# Changing a nanobody's loops against a clostridial UDP-N-acetylglucosamine kinase

The target, UDP-N-acetylglucosamine kinase from Clostridia: MKRYTVIAGINGVGKSSLRGVLEGQGILLGHVIDADMIAREHHNDPISAGKQAIKEINECLKRDISFTQETTLAGRRIEQTMKQAKKQGYSISLFYVGISSMEESIIRIANRVRKGGHNIPTEDVLRRYKGRFEAFKRVVSYCDEITFYDNENGFVKVAELVNGIFRYTNGYRPAWLTELKTVVGWQEGKE

The starting binder, a 123-residue nanobody: EVQLVESGGGLVQPGGSLRLSCAASGFSLKFSARIGWVRRAPGKGEELVARIDSPIGQTYYADSVKGRFTISADISKNTAYLQMNSLRVEDTAVYYCARETRRINSPPTFDIWGQGTLVTVSS

Co-folded model of the target and the binder:
Amino acid sequence: MKRYTVIAGINGVGKSSLRGVLEGQGILLGHVIDADMIAREHHNDPISAGKQAIKEINECLKRDISFTQETTLAGRRIEQTMKQAKKQGYSISLFYVGISSMEESIIRIANRVRKGGHNIPTEDVLRRYKGRFEAFKRVVSYCDEITFYDNENGFVKVAELVNGIFRYTNGYRPAWLTELKTVVGWQEGKE
Amino acid sequence: EVQLVESGGGLVQPGGSLRLSCAASGFSLKFSARIGWVRRAPGKGEELVARIDSPIGQTYYADSVKGRFTISADISKNTAYLQMNSLRVEDTAVYYCARETRRINSPPTFDIWGQGTLVTVSS
């Protein structure tokens, strides 16, 4: 069965570190589209790196093979990719990572920019942060399953959404998850 | 409790039409949910006839029914439908509504089944 895996969250939440955790659990990710590696190979030029990422996604879809993408969910392209993958019979699994402290996540991203990481202006980071739940709403219906992690103090699985049933998987209830649940409007399923 | 309840089966002449309903409870079709119709004819195995991925509306049809059957979902009623047109004697079967669940590291499974509804196509 071919799979489209999406690891999502704002920049700085630890998407690549979660990818390593999933691989360590024996989860098969197929071809991994590593945005950080692409950016470095393209001299941190975001336009050129973005074009290369799109090219790799399209090649995976053309070859009908399993692949994994890390994304902030910003823009409409991720929904377009999910649509096409669904049309071709892919199963879609989303792993969403949040950090309980909004300020801490913003500080981590700002520090990466100062240290020569991704060349994303601070205004763009704040805009993406505020819009993240709108982007989530656009994609939730394409996903066969969604697993939610918090990375405040290491990765903790905090919830899942499967077959339209939201279920907390931990007693820890990060504020970002509560806000997202409210914005999307789904109801908690019974255990 | 998660349930699927079929209705709409019956006796019909060849060339006729029937509409089957599959009412879901305990989960919502407004989130990602895969509902299929599986039929079992006497002396034959199970055949996945049609599937819909709600709410996005992506569908699948078996070759034996393409152009004759249409699957749909009404999210406000939490119900999936199978419109069966140009029915043939070979369509005689018990029709089951089922939910397909897909998880990472697991093959797809039909984990919730309805009771089945009999469709008989005969002169």
């Amino acid at each position: 069965m071919k799979r489209y895996t999406v690891i999502a969250g704002i920049n700085g939440v630890g998407k690549s570190s979660l990818r390593g955790v999933l691989e360590g659990q024996g989860i098969l990710l197929g071809h991994v589209i590593d945005a950080d590696m692409i950016a470095r190979e393209h001299h941190n030029d975001p336009i050129s790196a973005g074009k290369q990422a799109i090219k790799e996604i399209n090649e995976c879809l053309k070859r009908d093979i399993s692949f994994t993408q890390e994304t902030t969910l910003a823009g409409r392209r991720i929904e377009q990719t999910m649509k096409q993958a669904k049309k071709q019979g892919y199963s879609i699994s989303l792993f969403y990572v949040g950090i309980s402290s909004m300020e801490e996540s913003i500080i981590r991203i700002a520090n990466r920019v100062r240290k020569g990481g991704h060349n994303i202006p601070t205004e763009d980071v704040l805009r993406r942060y505020k819009g993240r739940f709108e982007a989530f709403k656009r994609v939730v219906s394409y996903c066969d399953e969604i697993t939610f992690y918090d990375n405040e103090n290491g990765f903790v699985k905090v919830a899942e959404l499967v077959n339209g049933i939201f279920r907390y998987t931990n007693g820890y209830r990060p504020a970002w998850l509560t806000e997202l649940k409210t914005v999307v409007g789904w109801q908690e399923g019974k255990e | 409790e998660v349930q699927l309840v079929e209705s709409g089966g019956g006796l019909v002449q060849p060339g006729g039409s029937l509409r089957l309903s599959c009412a879901a409870s305990g989960f919502s079709l407004k989130f990602s949910a895969r509902i299929g119709w599986v039929r079992r004819a006497p002396g034959k195995g199970e055949e996945l006839v049609a599937r819909i991925d709600s709410p996005i509306g992506q569908t699948y049809y078996a070759d034996s029914v393409k152009g004759r059957f249409t699957i749909s979902a009404d999210i406000s009623k939490n119900t999936a439908y199978l419109q069966m047109n140009s029915l043939r004697v070979e369509d005689t079967a018990v029709y089951y509504c089922a939910r397909e669940t897909r998880r990472i590291n697991s093959p797809p499974t039909f984990d919730i089944w309805g009771q089945g509804t009999l469709v008989t196509v005969s002169s």

The site on the target combines a basic helix (K86, K87), a second helix bearing S141 and Y142, an acidic region (D144, E145, E160) and a hydrophobic patch (I27, F95). The binder's CDR1 lies by target S141 and I165, its CDR2 meets both helices, and its CDR3 spans the acidic region and the patch. Residues are numbered sequentially along each chain, not by an antibody scheme.

Every structure and outcome here comes from prediction rather than measurement. Each step changes the parent sequence, meaning the best design so far, and is compared with it.

## 1. Q58E and I104Y

Would you keep the variant with Q58E and I104Y, or drop it?

Either way; predicted binding hardly shifts, and the parent sequence stays. In CDR2, glutamate 58 rests against target K87 as glutamine does, without forming a salt bridge. In CDR3, tyrosine 104 keeps the packing against target I27, F95 and E145 and the backbone hydrogen bond to E145, but gives up R3 and S93. Binder T101 and N105 also lose some packing. The hydrophobic patch seems to accept a ring here, though the pair brings no gain.

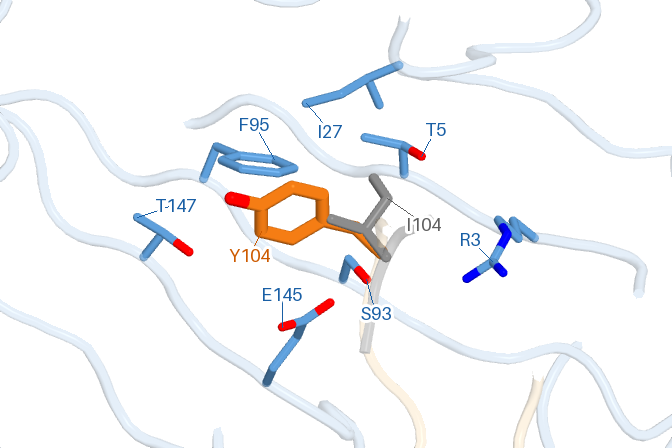
I104Y, with the old side chain in gray, the new one in orange and target residues, including I27, F95 and E145, in blue. These views use one predicted model apiece and draw its polar contacts as dashes; a bond that most other predictions lack is treated as absent in the text.

## 2. R102H

Were the binder to carry R102H, how would it fare relative to the parent sequence?

Likely on par, by prediction, so R102 stays. This CDR3 arginine hydrogen-bonds to target S91 and lies against D144. Histidine does both and adds target M1, while binder I104 slips off target S93. A long, positively charged side chain thus appears unnecessary when a shorter polar one can make the same bond.

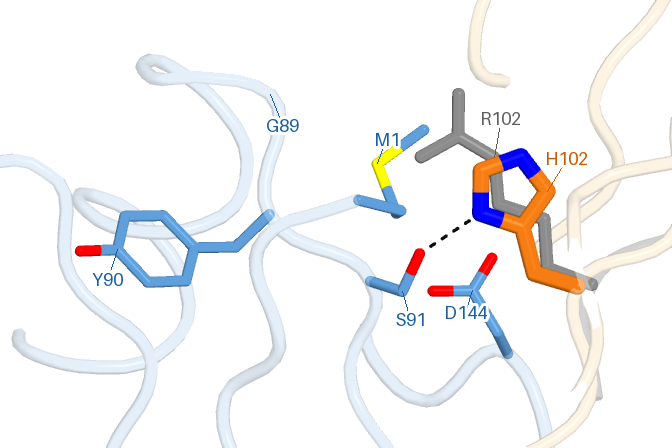
R102H beside target M1, S91 and D144.

## 3. S106Y

Does S106Y weaken or strengthen the binder's association with the target?

It weakens the predicted association and is set aside. Serine 106, in CDR3, only grazes target M1 and R3. Tyrosine finds no lasting partner, and binder T101 stops packing against target N163. The bulky ring may disturb the loop while offering the target nothing in return.

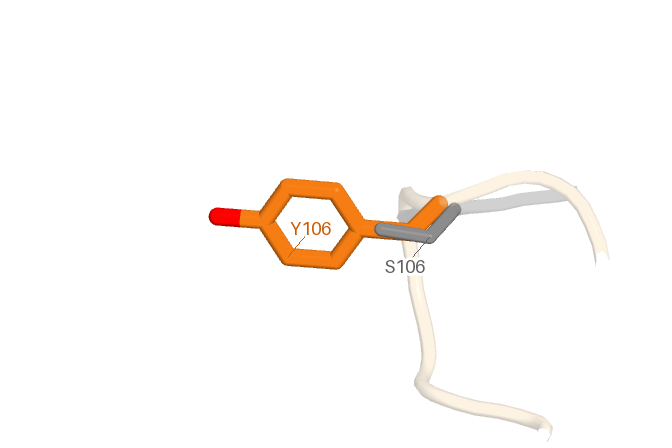
S106Y, with no target residue near enough to be drawn.

## 4. N105Y

Would you keep the N105Y variant or drop it?

Drop it; predicted binding suffers badly. Asparagine 105, in CDR3, leans on target I27. An aromatic ring could in principle suit that hydrophobic neighbor, but the variant cannot be placed reliably on the target. Crowding is one possible cause, though there are no new contacts to confirm it.

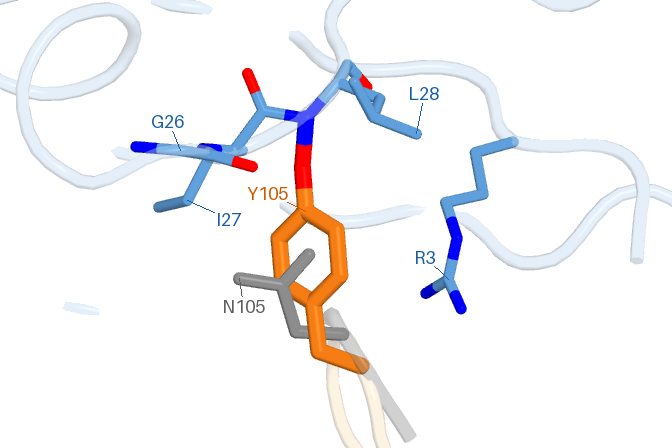
N105Y near target R3, G26, I27 and L28.

## 5. S32R

Were the binder to carry S32R, how would it compare with the parent sequence?

It is predicted to fare far worse, so S32 stays. This CDR1 serine sits against target S141 and hydrogen-bonds to the backbone of C143. With arginine, the model finds no trustworthy arrangement of the complex. A site so close to the target's backbone probably lacks room for a long side chain.

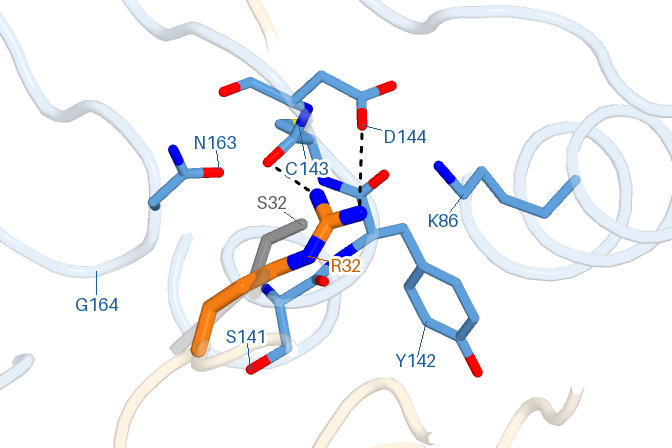
S32R among target K86, S141, C143 and D144.

## 6. D53E

Does D53E weaken or strengthen the association?

It does neither in the prediction, and the parent sequence is unchanged. Aspartate 53, in CDR2, touches target K86. The longer glutamate adds a salt bridge to that lysine but also approaches the negative charge of target D144. Meanwhile binder R102 loses its hydrogen bond to target S91 and nears the positive K86. The gain and the costs plausibly cancel.

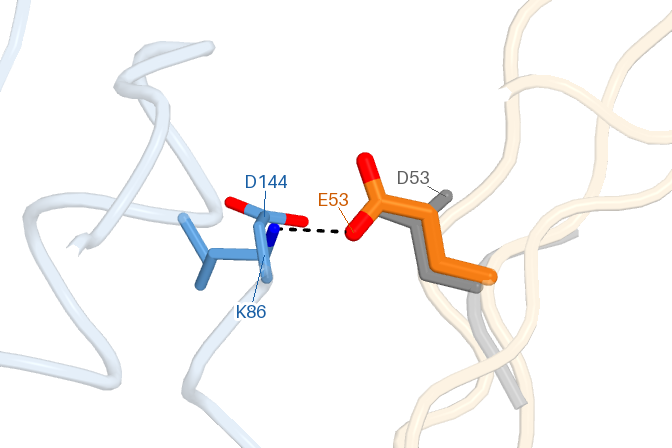
D53E with target K86 and D144.

## 7. K30R and I56V

Would you keep the variant with K30R and I56V, or drop it?

Keep it; predicted binding improves, and both changes enter the parent sequence. Position 30, in CDR1, remains marginal: lysine brushes target S141 and G185, and arginine only S141. In CDR2, valine 56 keeps isoleucine's contacts with target K86 and Y142 but releases S141.

Binder S32 now forms a backbone-to-backbone hydrogen bond with that same S141 and another bond to target K86, losing the one to C143. Binder F31 gains target V140, while binder T101 loses its packing against N163. The smaller valine may let CDR1 settle closer, but neither change can be credited alone.

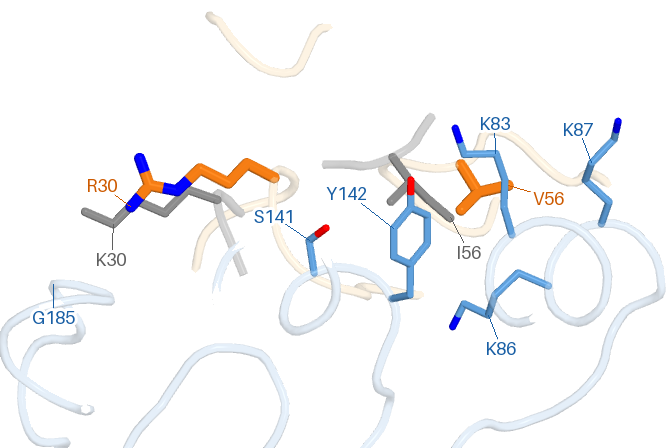
I56V and K30R with target K86, S141, Y142 and G185.

## 8. E100W and P108W

How would a binder carrying E100W and P108W fare relative to the parent sequence?

Far worse, according to the prediction, and neither change is kept. In CDR3, E100 skims target N163 and P108 rests on target M1. With two tryptophans, the binder's position becomes uncertain. Added bulk, a lost charge or the loss of proline's stiffness could each be responsible.

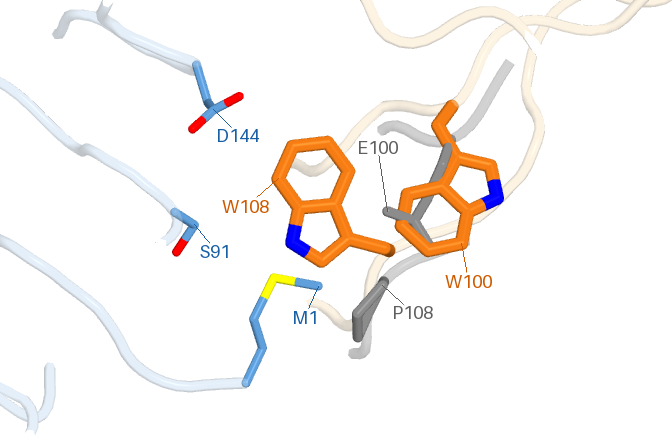
P108W and E100W with target M1, S91 and D144.

## 9. V56I and I104Y

Do V56I and I104Y together weaken or strengthen the association?

They weaken it in the model, so V56 and I104 stay. Tyrosine 104 again keeps target I27, F95 and E145 and loses packing against R3 and S93, this time adding a backbone hydrogen bond to R3. Isoleucine 56 regains target S141, and the shifts of step 7 reverse: binder S32 returns to target C143, F31 leaves target V140, and T101 packs against target N163 again.

Since binder R30 is still present, those shifts seem to follow position 56. The tyrosine may nevertheless share the blame for the outcome.

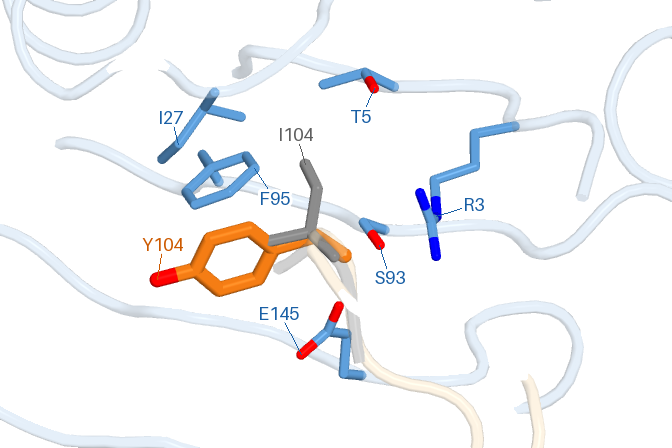
I104Y with target R3, I27, S93, F95 and E145.

## 10. S32L and D111Y

Would you keep the variant with S32L and D111Y, or drop it?

Drop it; predicted binding falls sharply. Binder S32 now hydrogen-bonds to target K86 and D144, besides its backbone bond with S141, whereas D111 in CDR3 scarcely reaches target N163. The variant yields no dependable complex. Leucine is larger than serine and lacks its hydroxyl, making it the likelier culprit, although D111Y cannot be cleared.

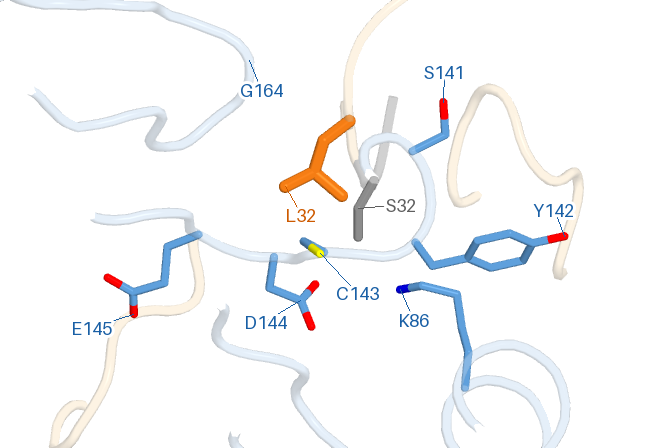
S32L near target K86, S141 and D144.

## 11. R34K

Were the binder to carry R34K, how would it fare beside the parent sequence?

It is expected to do far worse, so R34 stays. This CDR1 arginine forms a salt bridge with target D144 and hydrogen-bonds to the backbone of Y90, despite the like charge of K86 nearby. Lysine keeps the salt bridge and the unfavorable neighbor but loses the hydrogen bond. Charge alone appears insufficient: arginine's broad guanidinium group can serve both partners at once.

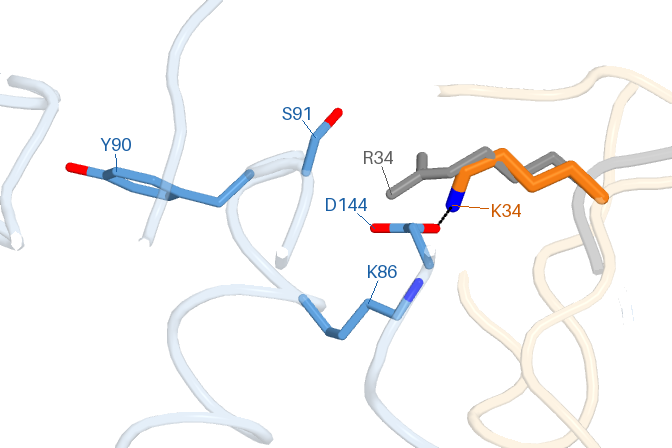
R34K with target K86, Y90 and D144.

## 12. R103E

Does R103E weaken or strengthen the association?

It greatly weakens the predicted association and is discarded. Arginine 103, in CDR3, forms salt bridges with target E145 and E160, lies against V162 and bonds to R3 through its backbone. Glutamate leaves the binder without a credible placement. It would presumably face repulsion from both acids, which the nearby target K157 seems unable to offset.

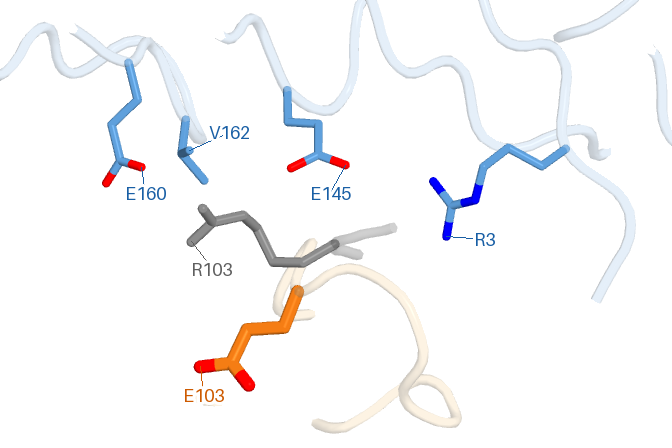
R103E laid onto the parent sequence's pose, with target R3, E145, E160 and V162.

## 13. S32E

Would you keep the S32E variant or drop it?

Drop it; predicted binding suffers heavily, and no reliable structure emerges. Glutamate might pair with target K86, but it would also sit near D144, the other partner of serine's hydroxyl. Positive, negative and hydrophobic replacements have now all fared poorly, the last alongside another change. That points to size or the missing hydroxyl more than to charge.

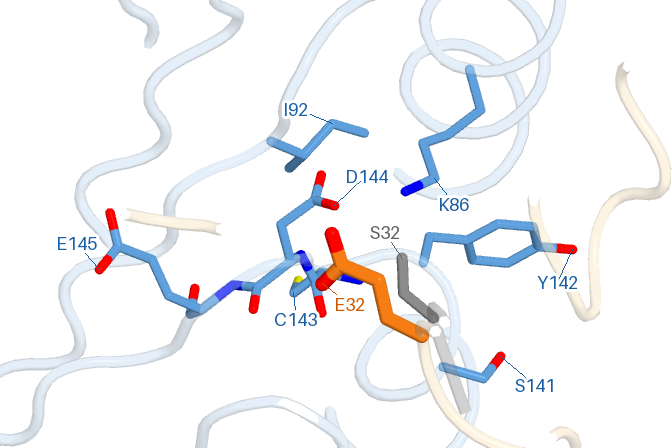
S32E laid onto the parent sequence's pose, with target K86, S141 and D144.

## 14. P55V

How would a binder carrying P55V compare with the parent sequence?

Likely better, the prediction says, and V55 is carried forward. Proline 55, in CDR2, contacts target S141, whereas valine lies against Y142. Binder V56 also gains target K87, though binder S32 loses its hydrogen bond to D144. A branched hydrophobic side chain suits an aromatic neighbor, and removing proline's constraint may help the loop fit the helices.

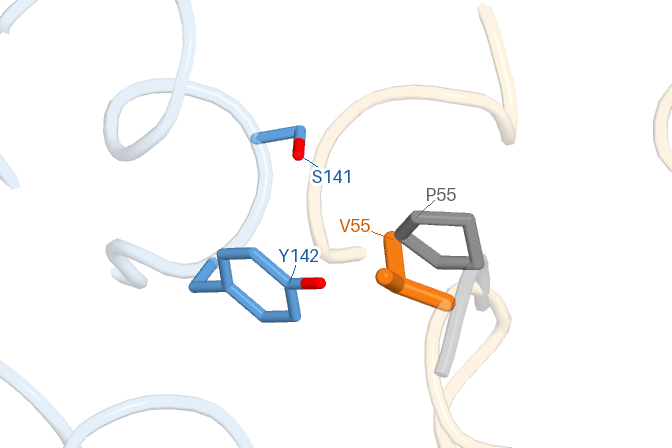
P55V beside target S141 and Y142.

## 15. D53E

Does D53E, made on the current parent sequence, weaken or strengthen the association?

It strengthens the predicted association and is kept. Binder D53 by now has a salt bridge with target K86 but sits close to the like charge of D144. Glutamate keeps only the packing against K86. Relief from repulsion may outweigh the lost bridge, though the contacts do not settle this. The same change is neutral in step 6, so its value seems to depend on the changes adopted since.

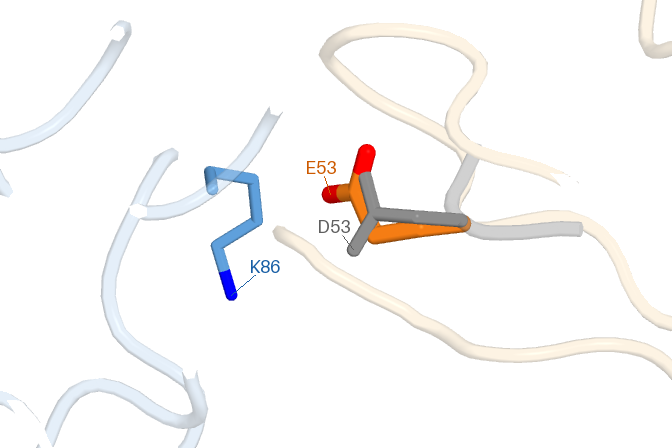
D53E beside target K86.

## What does this target want from a binder?

The best design carries K30R, D53E, P55V and I56V. It is predicted to bind far better than the starting nanobody, with a confidently modelled interface.

Its sequence: EVQLVESGGGLVQPGGSLRLSCAASGFSLRFSARIGWVRRAPGKGEELVARIESVVGQTYYADSVKGRFTISADISKNTAYLQMNSLRVEDTAVYYCARETRRINSPPTFDIWGQGTLVTVSS

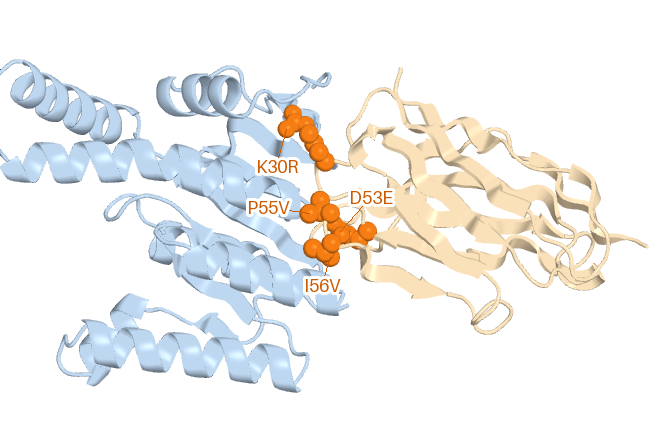
The whole final complex, with the target in pale blue, the binder in pale orange and the side chains that differ from the start as orange spheres.

The predictions favor keeping three polar anchors on the binder: a small serine at 32 beside target K86 and S141, an arginine at 34 linking D144 to the Y90 backbone, and an arginine at 103 facing E145 and E160. Binder I104 covers the target's I27 and F95 patch, where variants with tyrosine show no advantage. Binder position 102 accepts either arginine or histidine as a partner for target S91.

The room for predicted improvement lies mainly in CDR2. The favored combination is valines at 55 and 56 against target Y142, the latter adopted together with R30, and glutamate at 53 against K86 once those are present.

The predictions argue against enlarging binder position 32, substituting lysine at 34 or reversing the charge at 103. They also disfavor tyrosine at 105 or 106, and tryptophans at 100 and 108 together.